# Changing a nanobody against a bacterial nucleotidyltransferase domain-containing protein

Target sequence: MKTQPTKAQQTNPGPGPADISPEEMEVYRASARRRRMVRLQEVEARYHRAWETARRAAALLKEKYGIRQVWVFGSLVRRERFHSRSDIDLAVPALDDKVWLRAVRDLLDLDPEFSIDLVELEHGSPSLRATVYEEGEEL

Starting nanobody (both chains are numbered sequentially, without an antibody scheme): QVQLQESGGGLVQAGGSLRLSCVASGRTSADFAMVWFRQAPGKERKFVAAIFRGSTAYAESVKGRFTISRDNAKNTVHLQMNSLKPEDTAVYYCHSLDKTTGQSYWGKGTQVTVSS

The two are predicted to dock like this:
Amino acid sequence: MKTQPTKAQQTNPGPGPADISPEEMEVYRASARRRRMVRLQEVEARYHRAWETARRAAALLKEKYGIRQVWVFGSLVRRERFHSRSDIDLAVPALDDKVWLRAVRDLLDLDPEFSIDLVELEHGSPSLRATVYEEGEEL
Amino acid sequence: QVQLQESGGGLVQAGGSLRLSCVASGRTSADFAMVWFRQAPGKERKFVAAIFRGSTAYAESVKGRFTISRDNAKNTVHLQMNSLKPEDTAVYYCHSLDKTTGQSYWGKGTQVTVSS
Repeated sequence: MKTQPTKAQQTNPGPGPADISPEEMEVYRASARRRRMVRLQEVEARYHRAWETARRAAALLKEKYGIRQVWVFGSLVRRERFHSRSDIDLAVPALDDKVWLRAVRDLLDLDPEFSIDLVELEHGSPSLRATVYEEGEEL
Repeated sequence: QVQLQESGGGLVQAGGSLRLSCVASGRTSADFAMVWFRQAPGKERKFVAAIFRGSTAYAESVKGRFTISRDNAKNTVHLQMNSLKPEDTAVYYCHSLDKTTGQSYWGKGTQVTVSS
């Protein structure tokens, strides 16, 4: 039964919760599917904005601070890991403390939509460095 | 775990001064940068000032008026705010950031209101 319910089509009596007919239940499920599709489209759009921001961040780091290598890693390099709360993960070679603090300042103000985590490879764990070298994308 | 608690907010007239404090407790280290953010009503959260060891950084809008300092013996960071303006009105948040791991923590915020 695939008909859409109307006010004239009352639910059949039965023991189910709220006495919802199969036709009424399918309308509810279709609405839920549409809401899920909208949310998925929003995450896809956010993913592309995150990459734009990551590229802007890398350009800032290179142009203002002379940082020669910037990698993106984490959920941005594996689309299936990216979700509505995902951050931008960047890795760089070790920086002087003053340069690092100023870079962090500028990255924190770059785009209010995204949290940008800046990690220095030489100060990271061996597993972090391996992740960046194996999965990261140099920008 | 690190817990951060801000204090020192309040109501002040334009041109006045306030001193905010942020006390850190729990598993703290010298490799934590301490950062002040602020968020005005209906606006995005914005960087204000940061301190890491002997280095400081300031937002351009507060440079020369605000001074960040750190008392390592008390695990406390201060924000001295002078020459306050109505546009400085915001909730001020303390934030810690581990330089090595990227681990971060947030305080609950303290309200600063600057009347004209």

Every structure and binding outcome described here was computed, and none was measured.

## S55N, L97R and T100Y

The predicted outcome of S55N, L97R and T100Y, compared with the starting design, was a gain. In the binder's CDR3, L97 had packed against the target's helical W100 and V104. Arginine kept the V104 contact and reached a neighboring target strand, hydrogen bonding to the I116 backbone and forming a salt bridge with D117. The binder's Y100 rested on target H123, which threonine had only grazed, while N55 in CDR2 stayed against target K98. Longer CDR3 side chains plausibly helped, and all three changes were kept.

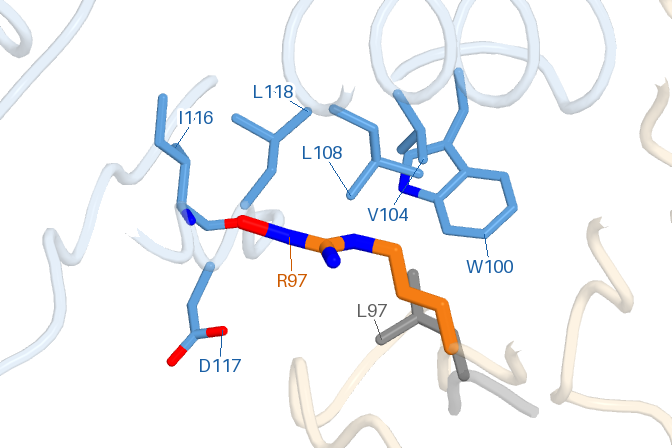
L97R, with the old side chain in gray, the new one in orange, and target residues including W100, V104, I116 and D117 in blue. Each close-up shows one of several predicted models, with close polar atoms joined by dashes; the text goes by what most predictions agree on, which may be fewer bonds.

## T101A and S104Q

Versus the best design so far, the T101A and S104Q mutant was predicted to bind far more strongly. Locally, these CDR3 changes did little: alanine brushed target V119 as threonine had, and glutamine just reached target S115, I116 and D117. Elsewhere, the binder's framework R45 gained hydrogen bonds to the backbone of target P112 and F114, and binder K99 paired backbone to backbone with target E120. Binder R97 lost its salt bridge, so the gain may have reflected better overall seating. Both changes were carried forward.

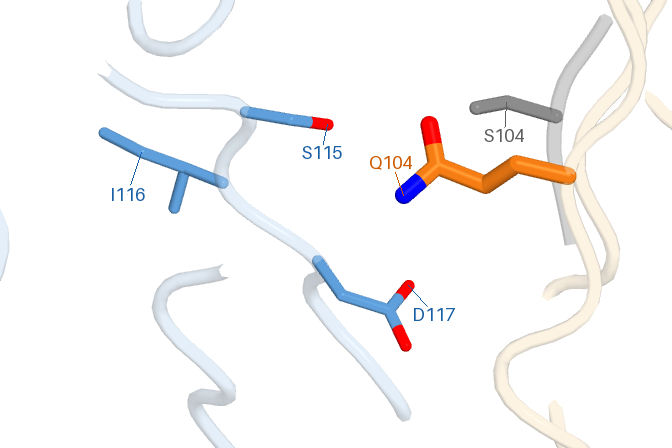
S104Q beside target S115, I116 and D117.

## Y58R and Y100I

After Y58R and Y100I, the binder showed a large loss in predicted affinity relative to the best design so far. Its Y100 had lain across target E120, H123 and G124, whereas the smaller isoleucine held only H123. In CDR2, arginine at 58 lost tyrosine's faint contact with target R105, a like charge. Binder R45 and K99 also lost their bonds to the backbone of target F114 and E120, respectively. Neither change was kept.

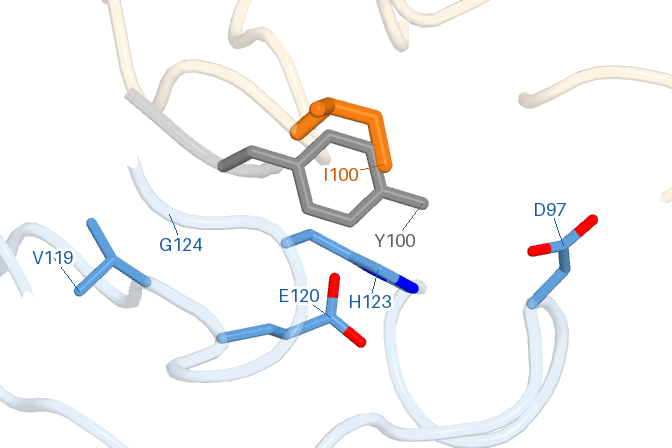
Y100I near target E120, H123 and G124.

## A57Y and G102Y

As a result of A57Y and G102Y, predicted affinity fell far below that of the best design so far. The binder's small A57, in CDR2, had packed on target L101, but tyrosine lay against target R102 and R105 instead. In CDR3, Y102 packed on target D117, and binder Q104 gained hydrogen bonds, while R45 lost its bond to target F114. The added bulk may have disturbed the fit, and both changes were dropped.

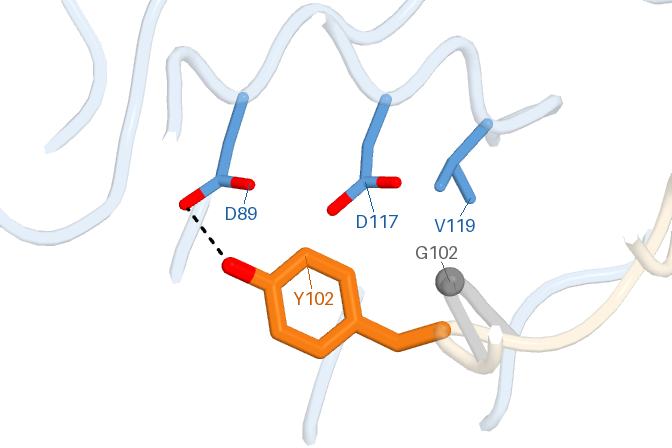
G102Y near target D89, D117 and V119.

## R97H and K99R

The computed outcome for R97H and K99R, against the best design so far, was a large loss. Histidine still packed on target W100 and V104 but lacked arginine's hydrogen bond to the target's I116 backbone, probably being too short. The binder's R99 preserved lysine's salt bridges with target D97 and E120, though not its packing and backbone pairing with E120. Binder R45 also lost its bonds to target P112 and F114. The mutant was set aside.

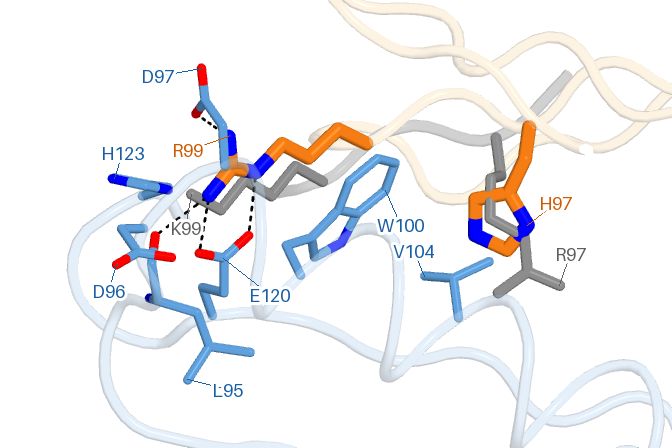
K99R and R97H near target D97, W100, V104 and E120.

## V35P and F52Y

The V35P and F52Y mutant was predicted to be a much weaker binder than the best design so far. In CDR2, tyrosine covered target D97, W100 and L101 just as phenylalanine had. In CDR1, proline lost valine's light touch on target L108. Proline has no backbone NH and may have strained the nanobody's fold, which could explain why binder R45 and K99 lost bonds to the target backbone. Neither change was retained.

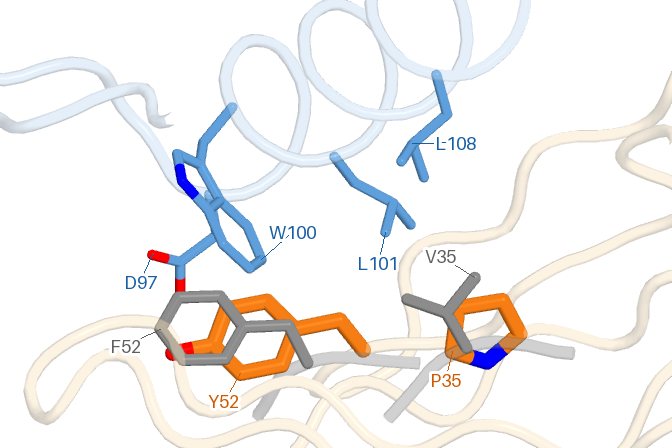
F52Y and V35P near target D97, W100, L101 and L108.

## F52D and Q104R

Following F52D and Q104R, modelled affinity was far lower than for the best design so far. No reliable complex emerged, so the new contacts were unknown. Aspartate would have replaced a ring lying on target W100 and L101 with a negative charge beside target D97, a likely mismatch. The effect of arginine at binder position 104 could not be separated, and both changes were discarded.

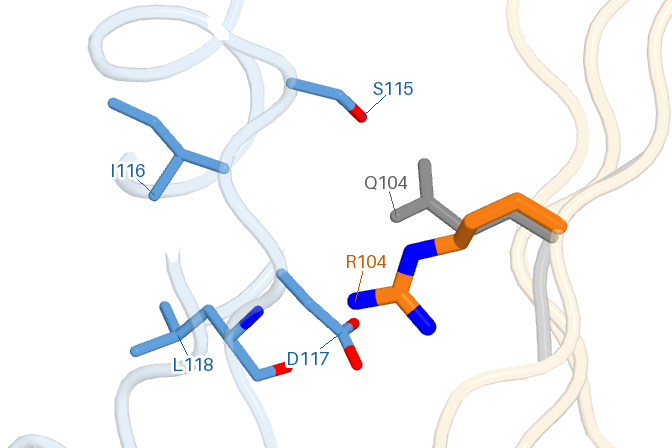
Q104R, laid onto the earlier design's pose, near target S115, I116 and D117.

## I51Y, N55R and Y100L

With I51Y, N55R and Y100L, much predicted affinity was lost relative to the best design so far. In CDR2, Y51 only skimmed target L101, as isoleucine had, and R55 added packing on target D97. Leucine at binder position 100 kept target H123 but not E120 or G124, suggesting that a branched side chain covered this patch less well than a ring. Binder R45 and K99 again lost bonds to the target backbone. None of the changes was kept.

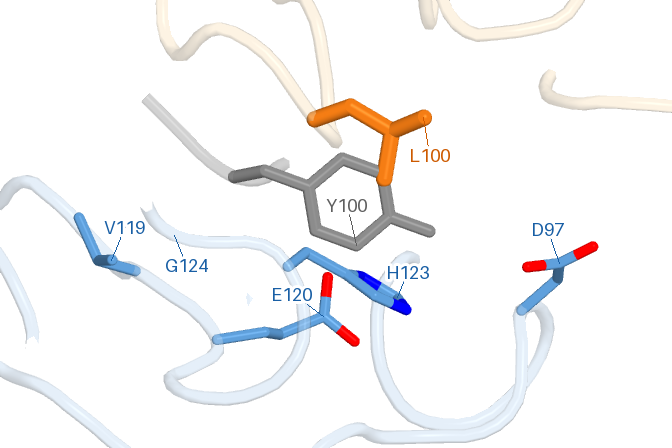
Y100L near target E120, H123 and G124.

## A57W and Q104N

Measured against the best design so far, the predicted result of A57W and Q104N was a large loss. Tryptophan spread over target K98, L101 and R102, and asparagine hydrogen bonded to target D117. Across the interface, however, the binder's framework E44 came off target P112, and R45 lost its bonds to P112 and F114. As with tyrosine, bulk at binder position 57 may have shifted the nanobody. The mutant was dropped.

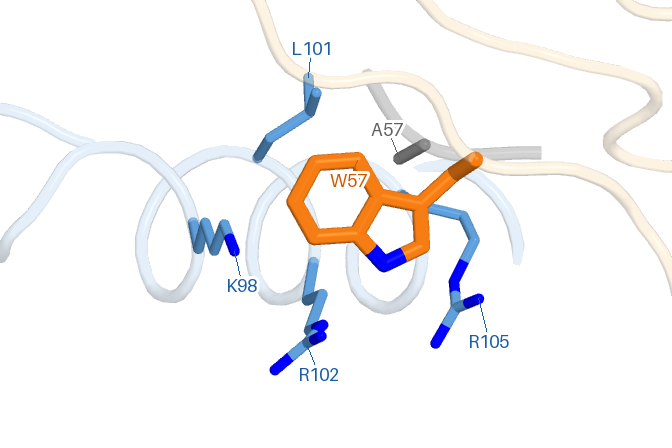
A57W near target K98, L101, R102 and R105.

## R97D and Y100L

Next to the best design so far, the R97D and Y100L mutant was expected to bind far more weakly. Its placement on the target was uncertain. Aspartate would have lacked the reach of binder R97 toward target W100, V104 and I116, and put a negative charge near target D117. Because Y100L had appeared earlier in a well-defined complex, R97D was the likelier cause of the uncertainty. Neither was retained.

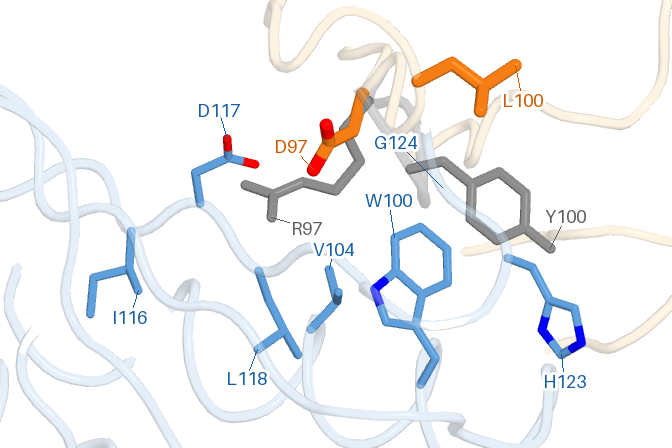
R97D and Y100L, laid onto the earlier design's pose, near target W100, V104, D117 and H123.

## F52S and K99L

After F52S and K99L, computed affinity was far below that of the best design so far, and no dependable binding geometry was found. Serine offered little to replace the binder's ring on target W100 and L101. Leucine could not have reproduced lysine's salt bridges with target D97 and E120. Either loss might have sufficed, and both changes were abandoned.

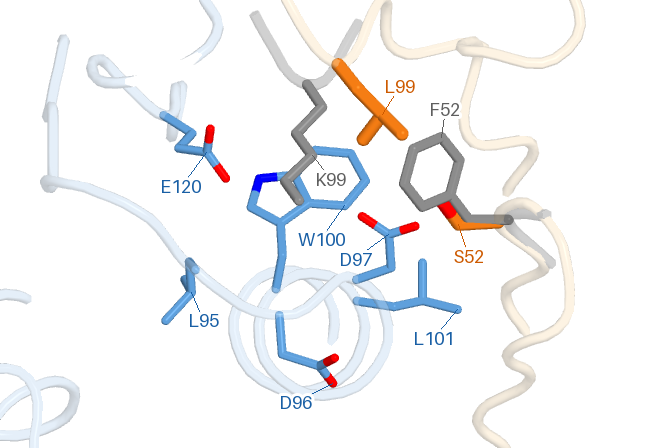
K99L and F52S, laid onto the earlier design's pose, near target D97, W100, L101 and E120.

## D98S and K99R

As a result of D98S and K99R, predicted affinity was lost relative to the best design so far. Serine gave up the light contacts of binder D98 with target W100, L118 and V119. Arginine again kept the salt bridges without the packing or backbone pairing at target E120, and binder R45 lost its bonds to target P112 and F114. Preserving the charge at 99 did not appear to be enough. Neither change was kept.

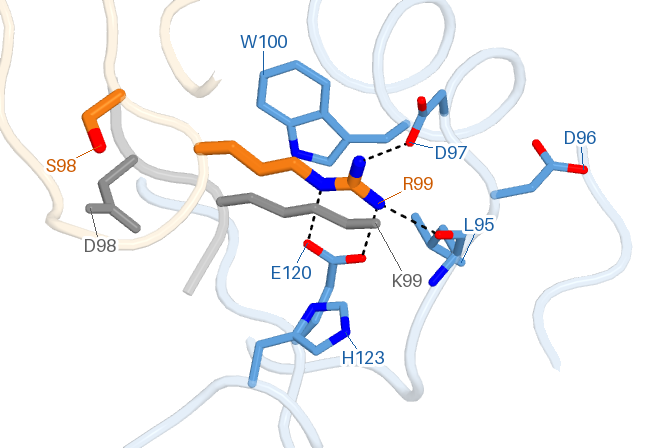
K99R and D98S near target D97, W100 and E120.

## F52L, R53P and Y100L

The modelled outcome for F52L, R53P and Y100L was a large loss against the best design so far. The complex could not be placed with confidence. Proline removed the charge that had paired binder R53 with target D97 and may have distorted CDR2, while the leucines replaced rings that had rested on target W100 and H123. The mutant was discarded.

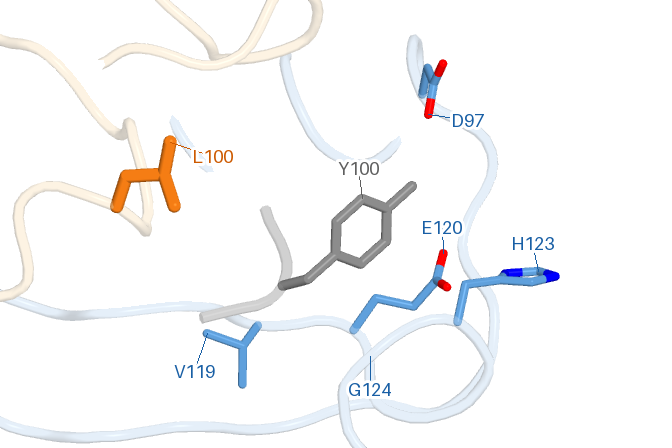
Y100L, laid onto the earlier design's pose, near target E120, H123 and G124.

## R53Y and Q104Y

Versus the best design so far, the R53Y and Q104Y mutant was predicted to be much the weaker binder. It docked differently, and neither tyrosine made steady contact with the target. Losing the salt bridge from binder R53 to target D97 may have contributed, as may crowding near target S115 and D117. Both changes were dropped.

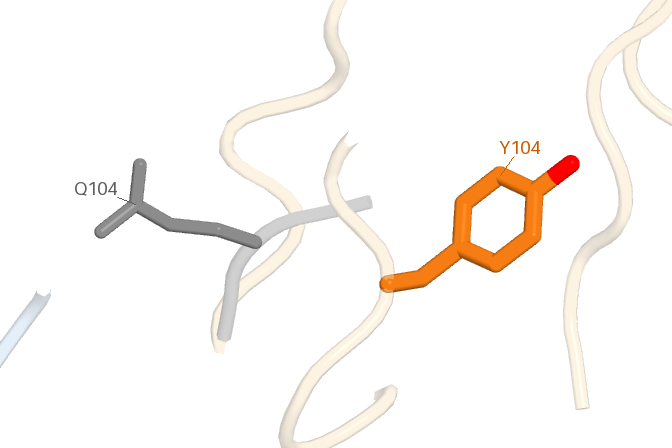
Q104Y, with the old binder laid onto the new pose and no target residue close enough to draw.

## F52M and T56D

Following F52M and T56D, the binder showed a steep drop in predicted affinity from the best design so far. Methionine kept phenylalanine's contacts with target D97, W100 and L101, and its CDR2 neighbor D56 only grazed target L101 and R102. Binder R45 and K99 lost bonds to the target backbone, but the local contacts did not explain why. The mutant was set aside.

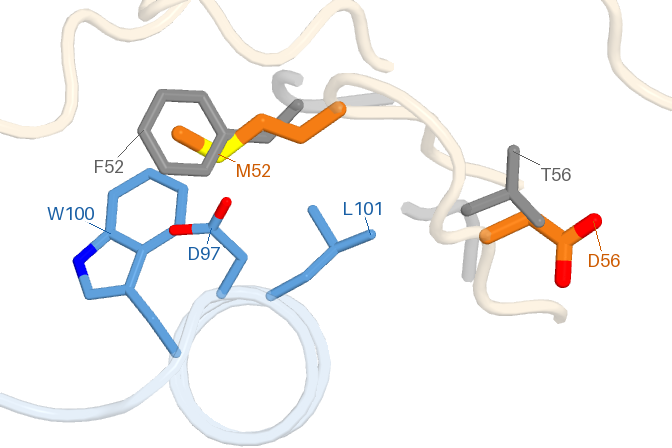
F52M and T56D near target D97, W100 and L101.

## Y58N and Y100R

With Y58N and Y100R, computed affinity declined from that of the best design so far. Asparagine retained the faint contact with target R105. Arginine formed a salt bridge with target E120 and packed on H123, but lost G124, and binder R45 lost its bonds to target P112 and F114. The new charge pair apparently did not compensate, and neither change was retained.

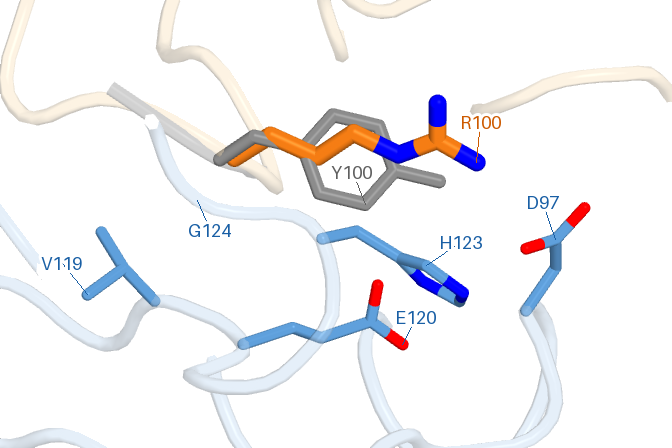
Y100R near target E120, H123 and G124.

## D98N and G102P

The predicted outcome for D98N and G102P, compared with the best design so far, was a gain. The binder's G102 had only brushed the target, whereas proline packed on target F73 and D117. Binder Q104 now hydrogen bonded to target S115 and D117, although Y100 left target G124. Asparagine kept aspartate's light contacts while removing a negative charge near an acidic surface. That removal, the new packing or a stiffer CDR3 could have helped. Both changes were carried forward.

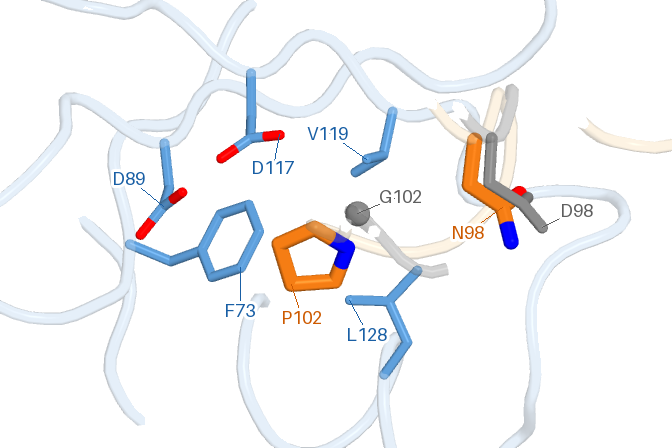
G102P and D98N near target F73, D117 and V119.

## R53H, N98V and K99R

The R53H, N98V and K99R mutant was expected to bind far more weakly than the best design so far. Histidine reduced the salt bridge with target D97 to a hydrogen bond, and valine lost a slight contact with target V119. Here arginine reproduced all of lysine's contacts, so K99R did not inevitably break the pairing with target E120. Binder R45 lost contacts with target L108, P112 and F114. None of the changes was kept.

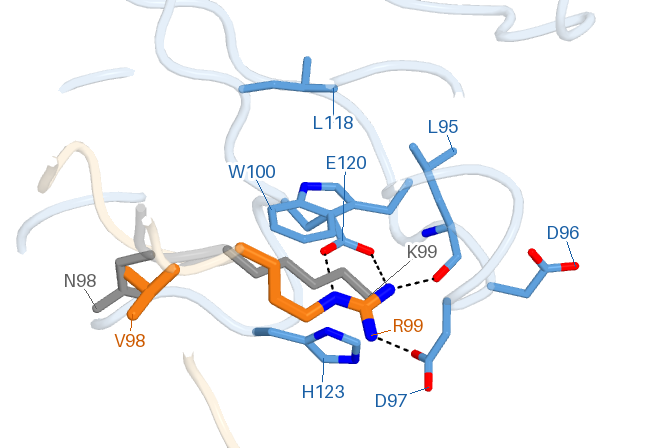
K99R and N98V near target D97, W100, L118 and E120.

## The resulting design

The best design overall carried S55N, L97R, D98N, T100Y, T101A, G102P and S104Q. It had a confidently modelled interface and was predicted to bind far better than the starting nanobody.

Its sequence: QVQLQESGGGLVQAGGSLRLSCVASGRTSADFAMVWFRQAPGKERKFVAAIFRGNTAYAESVKGRFTISRDNAKNTVHLQMNSLKPEDTAVYYCHSRNKYAPQQYWGKGTQVTVSS

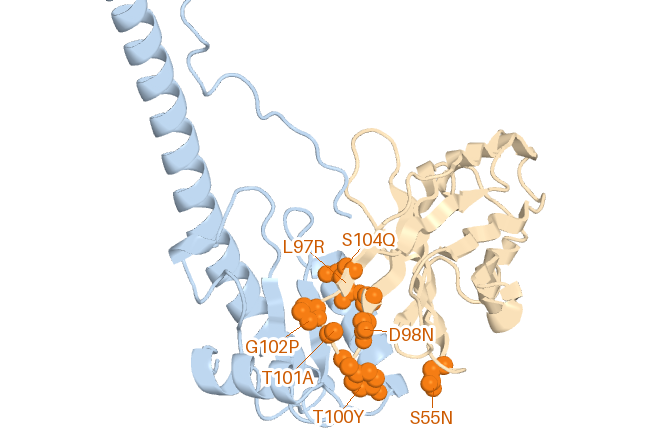
The whole final complex, with the target in pale blue, the binder in pale orange and the side chains that differ from the start as orange spheres.

## What the target wanted

Because changes always came in groups, preferences at single positions remained inferences. Along the target helix bearing W100, L101, V104 and L108, the predictions favored nonpolar packing from the binder's A33, F47, A50, F52 and A57. Phenylalanine at 52 and a small side chain at 57 fared best. The target's acidic D97 and E120 favored positive partners, supplied by binder R53 and K99.

At the target's strand from I116 to E120 and its adjoining loops, the predictions favored a long arginine at binder position 97, tyrosine at 100, proline at 102 and a hydrogen-bonding glutamine at 104. The binder's framework mattered too: R45 bonded to the target backbone around P112 and F114, and lost some of that grip in every weaker mutant that kept the same pose.

The predictions argued against acidic residues at binder positions 52 and 97, bulky rings at 57, proline at 35, and replacing R53, K99 or Y100, even with similar side chains. They favored preserving the fit across the whole interface over adding a contact at any one position.